# A nanobody at the surface of a cupin domain

The starting design was a nanobody (VHH) that sat with all three CDR loops against a cupin domain-containing protein from an unclassified Novosphingobium. Structures and binding effects alike were computed rather than measured, and may be mistaken.

Target sequence: MFEALGGDVLKVPVTGSAVLRGGGDWRPSDTPGFWVKPLVEDADAGVRTWLMKSDPGANSALHSHGEIEQIYVLEGQFSDAEASYGPGDFIVRAPGAPHLTTCEAGSLSLVIYSPDARSRA

Starting nanobody: QVQLQESGGGLVQAGGSLRLSCTASGRTFSIARMGWFRQAPGKEREFVATVMVLFGLPDYADSVKGRFTISRDNAKNTVYLQMNSLKPEDTAVYYCAASERLFASRKEDYYYWGQGTQVTVSS

Co-folded model of the target and the binder:
């Protein structure tokens, strides 16, 4: 049985399942044209899953971060320096890999951030 | 390598306002989260406010919510802390901090620190 939780973002439930039913608002980012909707954020469980969408013509600055990033493209298209990605494509970015994003047509993706235990020096 | 430089500290009367700035230089593309911690004499350095660089999603300590606002100018690699309705308990050295992690909640997650700027709120 699903446990329906109100609110914008889920934690990993102690038992059973949880569902976010059409909930959660898109939050604008400081990068114009990029929007995020957190689905699961649970630091203790190490689970961070977002939806990310971009408006047509959105561009990001070059950036990197220490988390492993996994991206499943749901709609539209975005590009980086390596390739263009469309629906059904799945991308894994190494921790610390510099990247930037261009989105001529706009896009919607599922994004999962995971800690990288291997990054400890 | 990343260097952080704070400015904007000073002396202000209770109820007043100050705006702190912190500019990052060096390998700034590696900064994923940036913000402010503070340390009063005899106390541990504590979280004040941070924001994700790319996304601008701020996070605030409960003690400053509604009074402090963090913002960012990505073109200048600069984060600002607008501190309103200041109280004597806000007196501290304020440190700019940066992390290469998007999800950095503890001071141990921040590798880069500024030299600090004194904020003194008189009653």
């Amino acid at each position: 049985m699903f446990e329906a939780l109100g609110g914008d973002v889920l934690k990993v439930p102690v038992t059973g399942s949880a569902v976010l039913r059409g909930g959660g608002d898109w939050r604008p980012s400081d990068t114009p044209g990029f929007w995020v909707k957190p689905l699961v954020e649970d630091a203790d469980a190490g689970v961070r899953t977002w939806l990310m969408k971009s408006d047509p013509g959105a561009n990001s600055a070059l950036h990197s971060h220490g988390e492993i990033e996994q991206i499943y493209v749901l709609e539209g298209q975005f590009s980086d320096a390596e390739a263009s990605y469309g629906p059904g494509d799945f991308i894994v970015r190494a921790p610390g890999a510099p990247h930037l994003t261009t989105c001529e047509a706009g896009s919607l993706s599922l994004v999962i951030y995971s800690p990288d235990a291997r990054s400890r020096a | 390598q990343v260097q952080l430089q704070e400015s904007g500290g000073g002396l202000v009367q209770a109820g007043g306002s100050l705006r702190l700035s912190c500019t990052a230089s060096g390998r700034t593309f590696s900064i994923a989260r940036m913000g402010w911690f503070r340390q009063a004499p005899g106390k541990e350095r504590e979280f004040v406010a941070t924001v994700m660089v790319l996304f601008g999603l701020p996070d605030y300590a409960d003690s400053v919510k509604g009074r402090f606002t963090i913002s960012r100018d990505n073109a200048k690699n600069t984060v600002y802390l607008q501190m309103n309705s200041l109280k004597p308990e806000d007196t501290a050295v304020y440190y700019c901090a940066a992390s290469e992690r998007l999800f950095a909640s503890r001071k141990e997650d921040y590798y880069y620190w500024g030299q600090g700027t004194q904020v003194t709120v008189s009653s």

Positions were numbered sequentially along each chain, not by an antibody scheme. In CDR1, Phe29 and Ala32 lay along the target loop from Leu62 to His65. CDR2 spread Met52, Leu54, Phe55 and Leu57 over the target's strand residues Val36, Trp50 and Met52 and its loop from Arg27 to Thr31. The CDR3 backbone hydrogen-bonded to target Gly66 and Glu67, while binder Leu102 and Phe103 leaned on target Tyr113.

## CDR1 and the neighbouring loops

Round 1 combined p.Ala32Leu in CDR1 with p.Glu100Asp in CDR3, and predicted affinity fell steeply. In the parent sequence, meaning the best design so far, Ala32 had rested on target His65, and Glu100 had bonded backbone to backbone with target Gly66. The variant could not be placed reliably. Leucine may have crowded the histidine, but the shorter acid could also have been responsible.

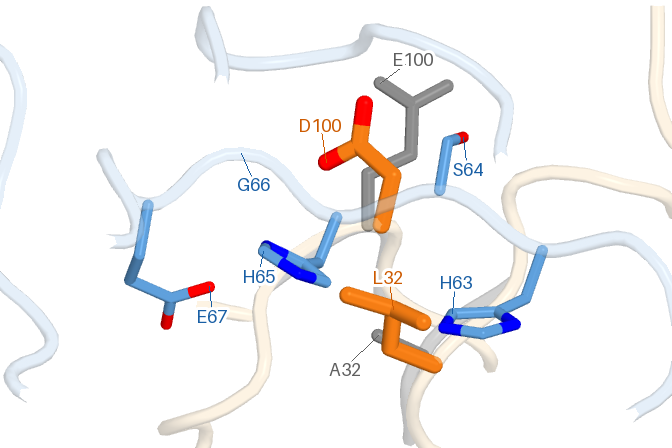
Mutations p.Ala32Leu and p.Glu100Asp laid onto the parent pose by target His65 and Gly66, with old side chains gray, new ones orange and target residues blue. Throughout, dashed lines are the polar contacts of just the one model drawn; the discussion ignores those that don't recur across predictions.

Round 2 paired p.Phe29Tyr with p.Ala32Gly, both in CDR1, and ranked about level with the parent sequence. Tyr29 kept the backbone hydrogen bond to target Ser64 and the packing on His63, Ser64 and Pro98, but left Leu62. Gly32, lacking a side chain, lost target His65. Elsewhere, binder Arg72 gained a salt bridge to target Asp30, while Leu54 loosened its hold on target Thr31. Such gains and losses may have cancelled, and neither mutation was kept.

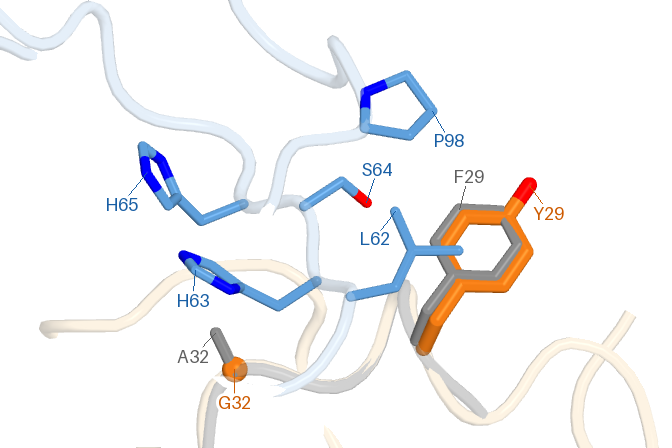
Mutations p.Phe29Tyr and p.Ala32Gly beside target Leu62 to His65 and Pro98.

In round 3, the CDR2 mutations p.Met52Leu and p.Gly56Lys sent computed binding far down. Binder Met52 had packed against target Trp50, and Gly56 had only grazed target Asp30. No trustworthy pose emerged. Branched leucine might have fitted the indole less well than flexible methionine, or the loop might have needed glycine's backbone freedom.

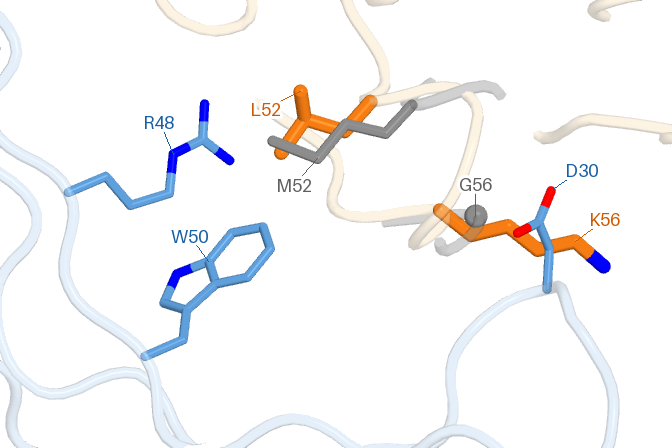
Mutations p.Met52Leu and p.Gly56Lys with target Asp30, Arg48 and Trp50.

Round 4 tested p.Ser30Asn alone, and the design ranked lower. This CDR1 serine had merely brushed target Ser64, and the variant's placement was uncertain, so the contacts did not explain the loss.

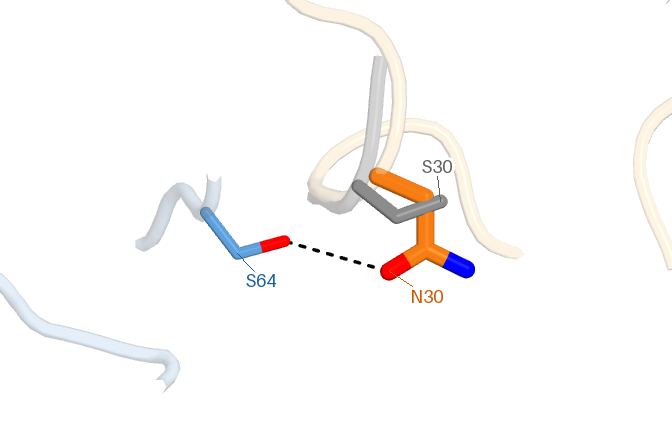
Mutation p.Ser30Asn next to target Ser64.

## CDR3 and the surface around target Glu67

With p.Leu102Ile in round 5, the nanobody became less likely to bind, by the model. Leu102 had nestled against target His65, Glu67 and Tyr113, its backbone bonded to Glu67. The variant gave no dependable pose. Isoleucine is similarly hydrophobic but branches nearer the backbone, which suggested that shape mattered here, at least in this parent sequence.

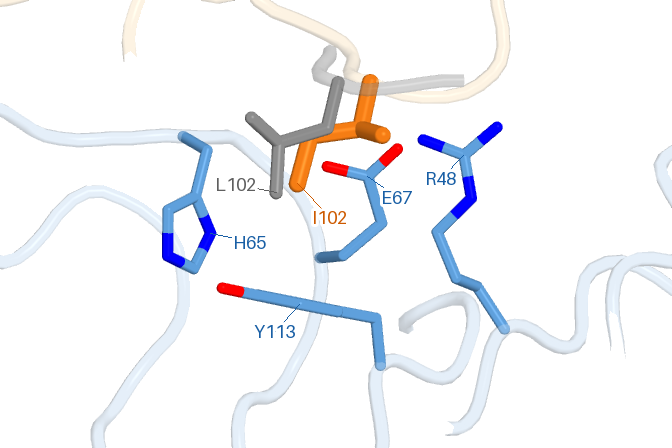
Mutation p.Leu102Ile among target Arg48, His65, Glu67 and Tyr113.

Round 6 brought together p.Ala32Ile and p.Phe103Arg, and ranked far lower. Ala32 had touched target His65, while Phe103 had covered target Arg48, Trp50, Glu67 and Tyr113. The new contacts could not be established. Repulsion between the incoming arginine and target Arg48 was plausible, as was crowding at binder position 32. The starting design remained the parent sequence.

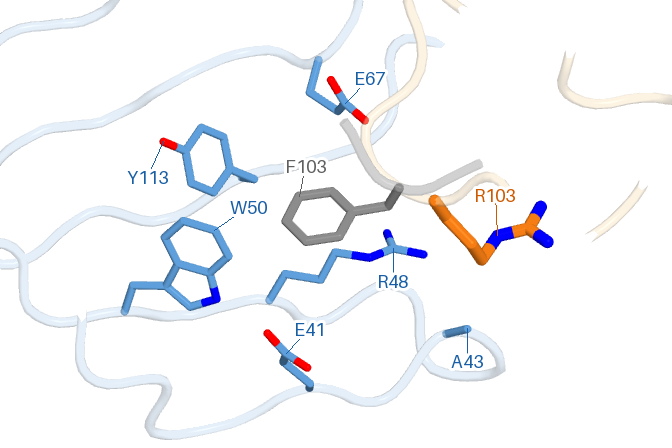
Mutation p.Phe103Arg laid onto the parent pose near target Arg48, Trp50, Glu67 and Tyr113.

Round 7 introduced p.Arg101Tyr, and predicted affinity rose. Arginine had hardly reached target Gly66 and Glu67, whereas tyrosine packed against both. A flat ring probably suited the exposed backbone around the glycine better than a long, mobile cation did, even with an acid nearby. The gain came although binder Leu54 lost its packing and its backbone-to-backbone bond with target Thr31. Tyr101 was carried forward.

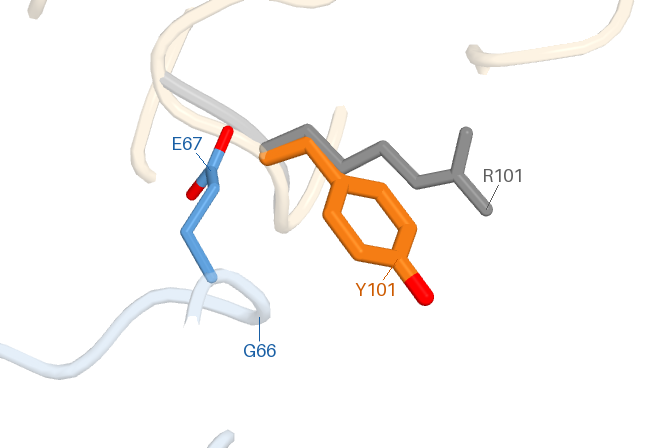
Mutation p.Arg101Tyr alongside target Gly66 and Glu67.

After p.Leu102Lys in round 8, computed binding went down. Leucine had lain against target His65, Glu67 and Tyr113, and the lysine variant had no reliable placement. Lysine could in principle have paired with the glutamate, but partly burying its charge may have cost more than that returned. Leu102 stayed.

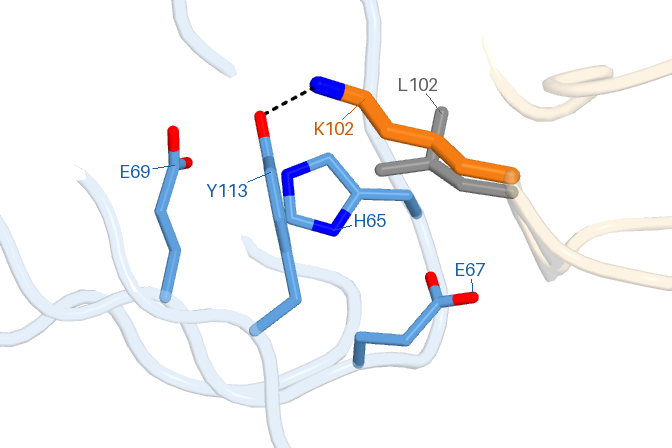
Mutation p.Leu102Lys with target His65, Glu67, Glu69 and Tyr113.

Round 9 joined p.Pro58His in CDR2 to p.Phe103Asn in CDR3, and the pair ranked higher. Neither residue at position 58 made steady contact. Asn103 gave up the ring's packing on target Trp50 and Tyr113 and settled against Ala43, Gly46 and Arg48. It hydrogen-bonded to Arg48 and the Gly46 backbone while keeping its own backbone bond to Glu67.

The pose shifted too. Binder Met52 reached target Arg48, Ala32 eased off target His65, and binder Arg33 came near the like charge of Arg48. A small amide seemed well matched to this polar patch, but removing proline could also have relaxed CDR2, so neither mutation earned sole credit. Both entered the parent sequence.

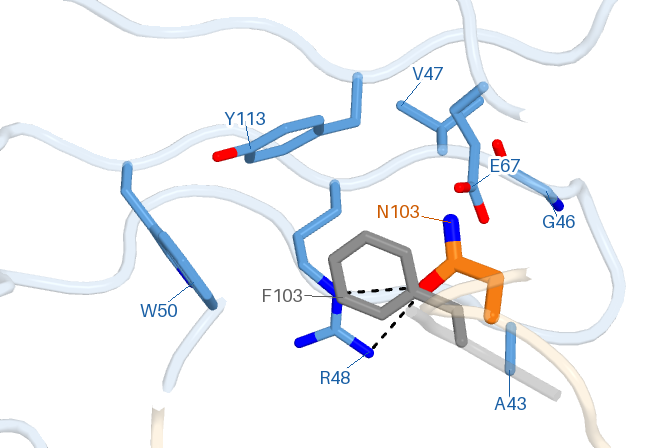
Mutation p.Phe103Asn amid target Ala43, Gly46, Arg48, Trp50 and Glu67.

## CDR2 and CDR3 on either side of target Trp50

Round 10 made p.Phe55Ile in CDR2, and predicted affinity held about steady. Phenylalanine had contacted target Trp50 and Met52. Isoleucine lay on target Val36 and Trp50, with backbone hydrogen bonds to Arg27 and Asp30. This hydrophobic surface apparently accepted an aliphatic side chain as readily as a ring. The mutation was not adopted in this round.

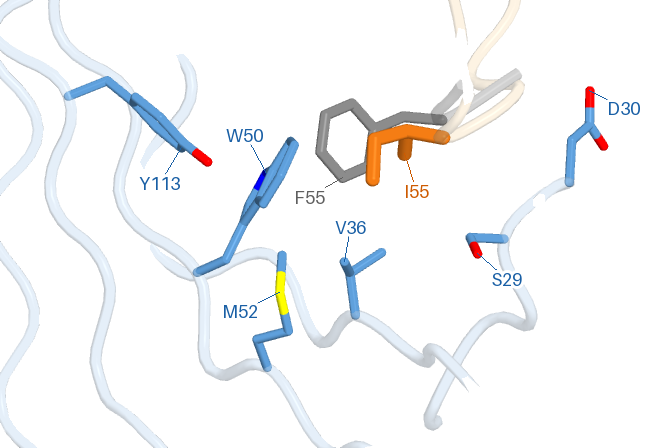
Mutation p.Phe55Ile near target Asp30, Val36, Trp50 and Met52.

In round 11, p.Leu102Asp left the design much less likely to bind, by the model. Leucine's packing on target His65, Glu67 and Tyr113 gave way to an unresolved pose. Aspartate offered little hydrophobic surface and would have put a negative charge beside Glu67, a likely reason for so large a drop.

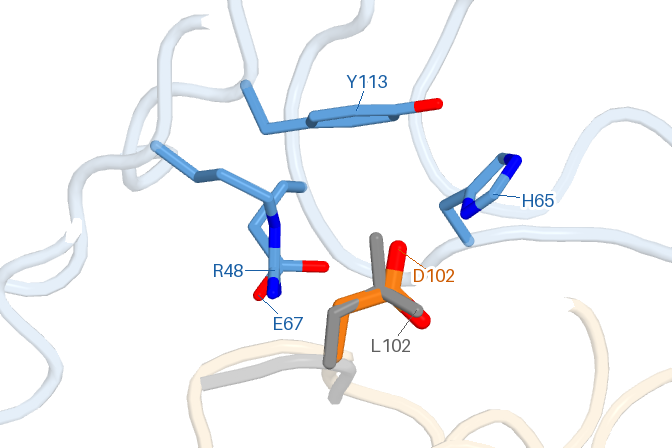
Mutation p.Leu102Asp beside target Arg48, His65, Glu67 and Tyr113.

Round 12 tried p.Asn103Asp, with computed binding essentially unchanged. Asparagine's hydrogen bonds to target Gly46 and Arg48 were replaced by a salt bridge to Arg48, but the new carboxylate also sat close to target Glu67. Attraction and repulsion may have balanced. The parent sequence kept Asn103.

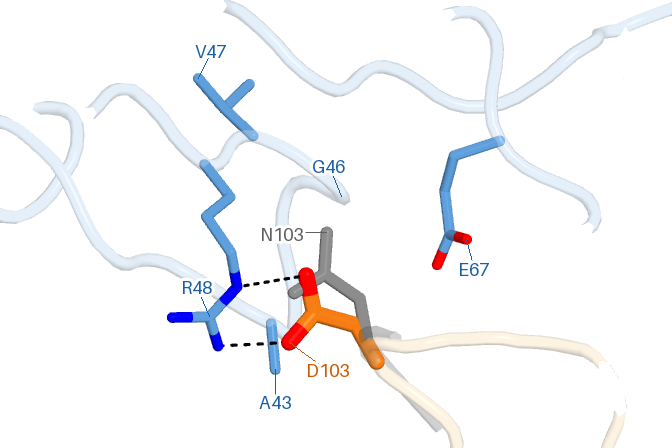
Mutation p.Asn103Asp with target Ala43, Gly46, Arg48 and Glu67.

The mutation in round 13, p.Gly56Asn, ranked lower. The CDR2 glycine had hydrogen-bonded through its backbone to target Asp30, whereas asparagine simply rested against that residue. New contacts elsewhere, including a hydrogen bond from binder Asn74 to Asp30, did not make up the difference. Glycine, which was retained, probably allowed a close backbone approach, a reading also consistent with round 3.

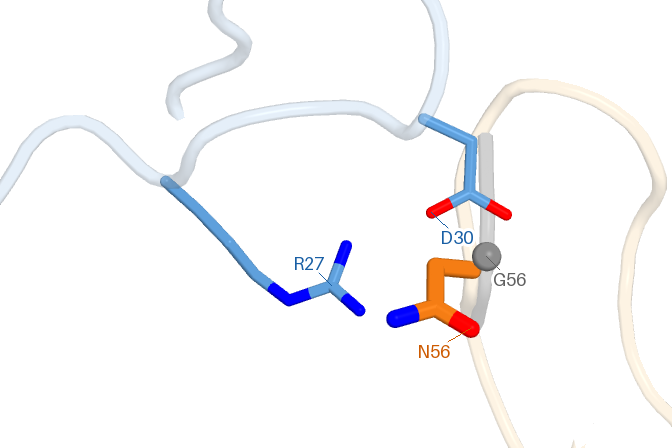
Mutation p.Gly56Asn by target Arg27 and Asp30.

Round 14 combined p.Phe55Tyr with p.Leu102Ile, and the model found the design about as likely to bind as before. Tyr55 kept target Trp50 and Met52 and added Ser29, Phe34 and a backbone bond to Asp30. Ile102 reproduced leucine's contacts, while binder Leu54 lost its backbone-to-backbone bonds with target Asp30 and Thr31. Since the same isoleucine had ranked lower in round 5, either the tyrosine or the altered parent sequence may have compensated. Neither mutation was carried on.

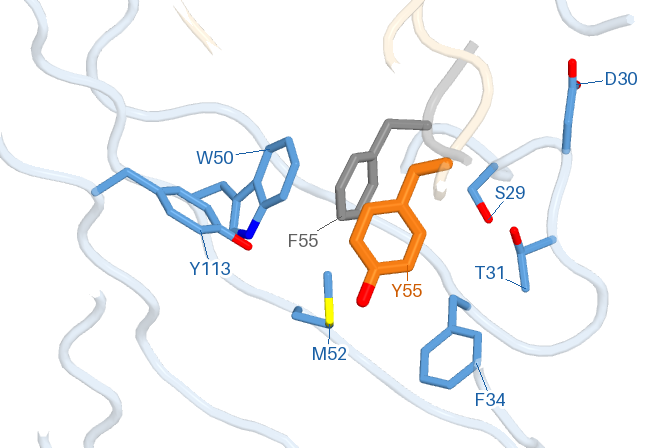
Mutation p.Phe55Tyr among target Ser29, Asp30, Phe34, Trp50 and Met52.

## The target surface around His63, His65 and Arg48

When round 15 applied p.Ala32Asn and p.Asn103Phe, predicted affinity fell sharply. Ala32 had been in only faint contact with target Ser64 and His65, and Asn103 had hydrogen-bonded to target Gly46 and Arg48. The variant's pose was too uncertain to read. Phenylalanine could not have supplied those side-chain bonds, but enlarging position 32 may have mattered as well.

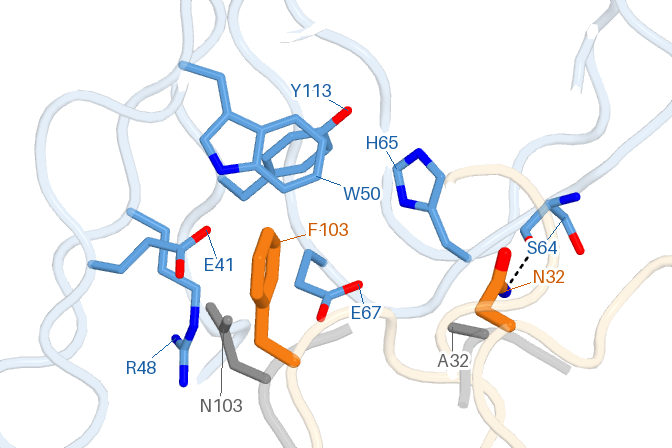
Mutations p.Ala32Asn and p.Asn103Phe with target Arg48, Trp50, Ser64, His65 and Glu67.

Round 16 placed p.Leu54Trp beside p.Phe55Ile in CDR2, and computed binding went up. Leu54 had packed only against target His63, but tryptophan also reached target Phe34, Met52 and Ser60. Ile55 kept target Trp50, exchanged Met52 for Ser29 and Phe34, and took over the backbone pairing with Asp30 and Thr31. Binder Arg72, in the framework, added a hydrogen bond to target Thr31.

Because p.Phe55Ile alone had been neutral in the same parent sequence, the gain pointed to the tryptophan, whose broad indole probably filled space that leucine could not. The smaller neighbour may still have helped by making room. Both mutations were kept.

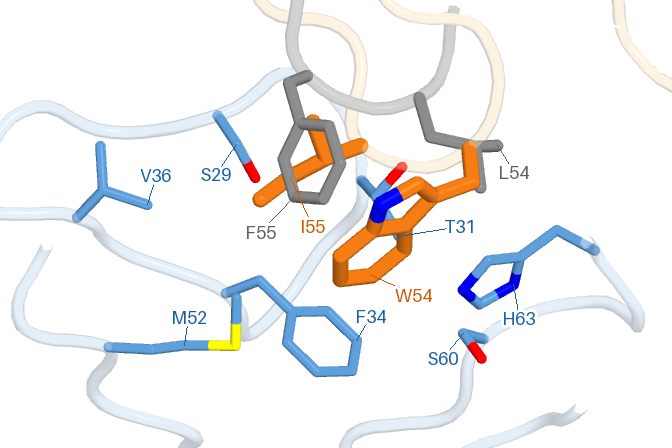
Mutations p.Leu54Trp and p.Phe55Ile amid target Thr31, Phe34, Met52, Ser60 and His63.

Round 17 changed CDR3 with p.Leu102Thr and p.Asn103Tyr, and ranked far lower. Thr102 stayed on target His65 and hydrogen-bonded to Arg48 and Glu67, but lost leucine's contact with Tyr113. Tyr103 lay against target Ala43, Gly46 and Glu67 without asparagine's bonds to Gly46 and Arg48. The new polar contacts apparently did not repay these losses, though the two mutations could not be judged separately. Both were dropped.

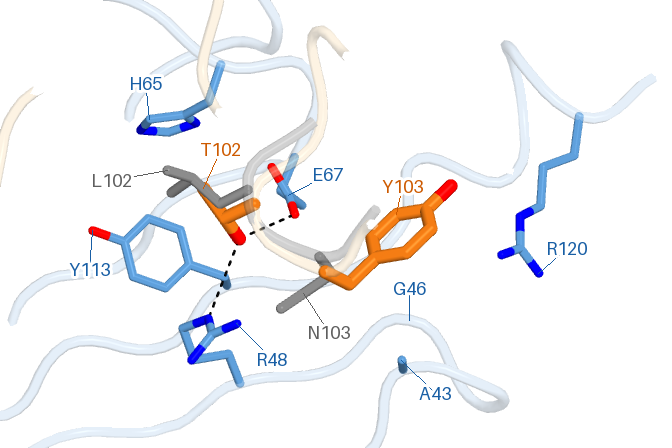
Mutations p.Leu102Thr and p.Asn103Tyr near target Gly46, Arg48, His65, Glu67 and Tyr113.

## The whole interface

The best design was that of round 16, carrying p.Leu54Trp, p.Phe55Ile, p.Pro58His, p.Arg101Tyr and p.Phe103Asn. It ranked far higher than the start, and its interface was predicted with moderate confidence.

Final nanobody: QVQLQESGGGLVQAGGSLRLSCTASGRTFSIARMGWFRQAPGKEREFVATVMVWIGLHDYADSVKGRFTISRDNAKNTVYLQMNSLKPEDTAVYYCAASEYLNASRKEDYYYWGQGTQVTVSS

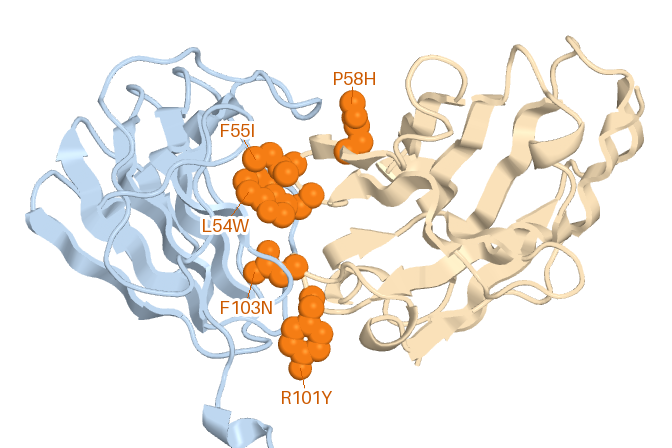
The final complex, with the target pale blue, the binder pale orange and side chains that differ from the start as orange spheres.

In CDR2, the predictions favored hydrophobic coverage together with backbone hydrogen bonds to the target loop around Asp30 and Thr31. That meant a large aromatic at binder position 54, reaching target Phe34, Met52 and His63, and a largely hydrophobic residue at 55 on target Trp50. Phenylalanine, tyrosine and isoleucine all appeared tolerable at 55, though only isoleucine was tried beside Trp54. Glycine was preferred at 56.

In CDR3, they favored tyrosine at 101 against target Gly66 and Glu67, and leucine at 102 against target His65 and Tyr113. The higher-ranked designs had a small polar partner for target Arg48 at 103, with asparagine and aspartate about equal. In CDR1, they retained an aromatic ring at 29, against target Pro98, and a small residue at 32.

The clearest things to avoid, each lowering predicted affinity on its own, were a charge of either sign at binder position 102 and asparagine at 30 or 56. Residues larger than alanine at 32, and arginine or tyrosine at 103, also looked unfavorable, although that evidence came entirely from paired mutations.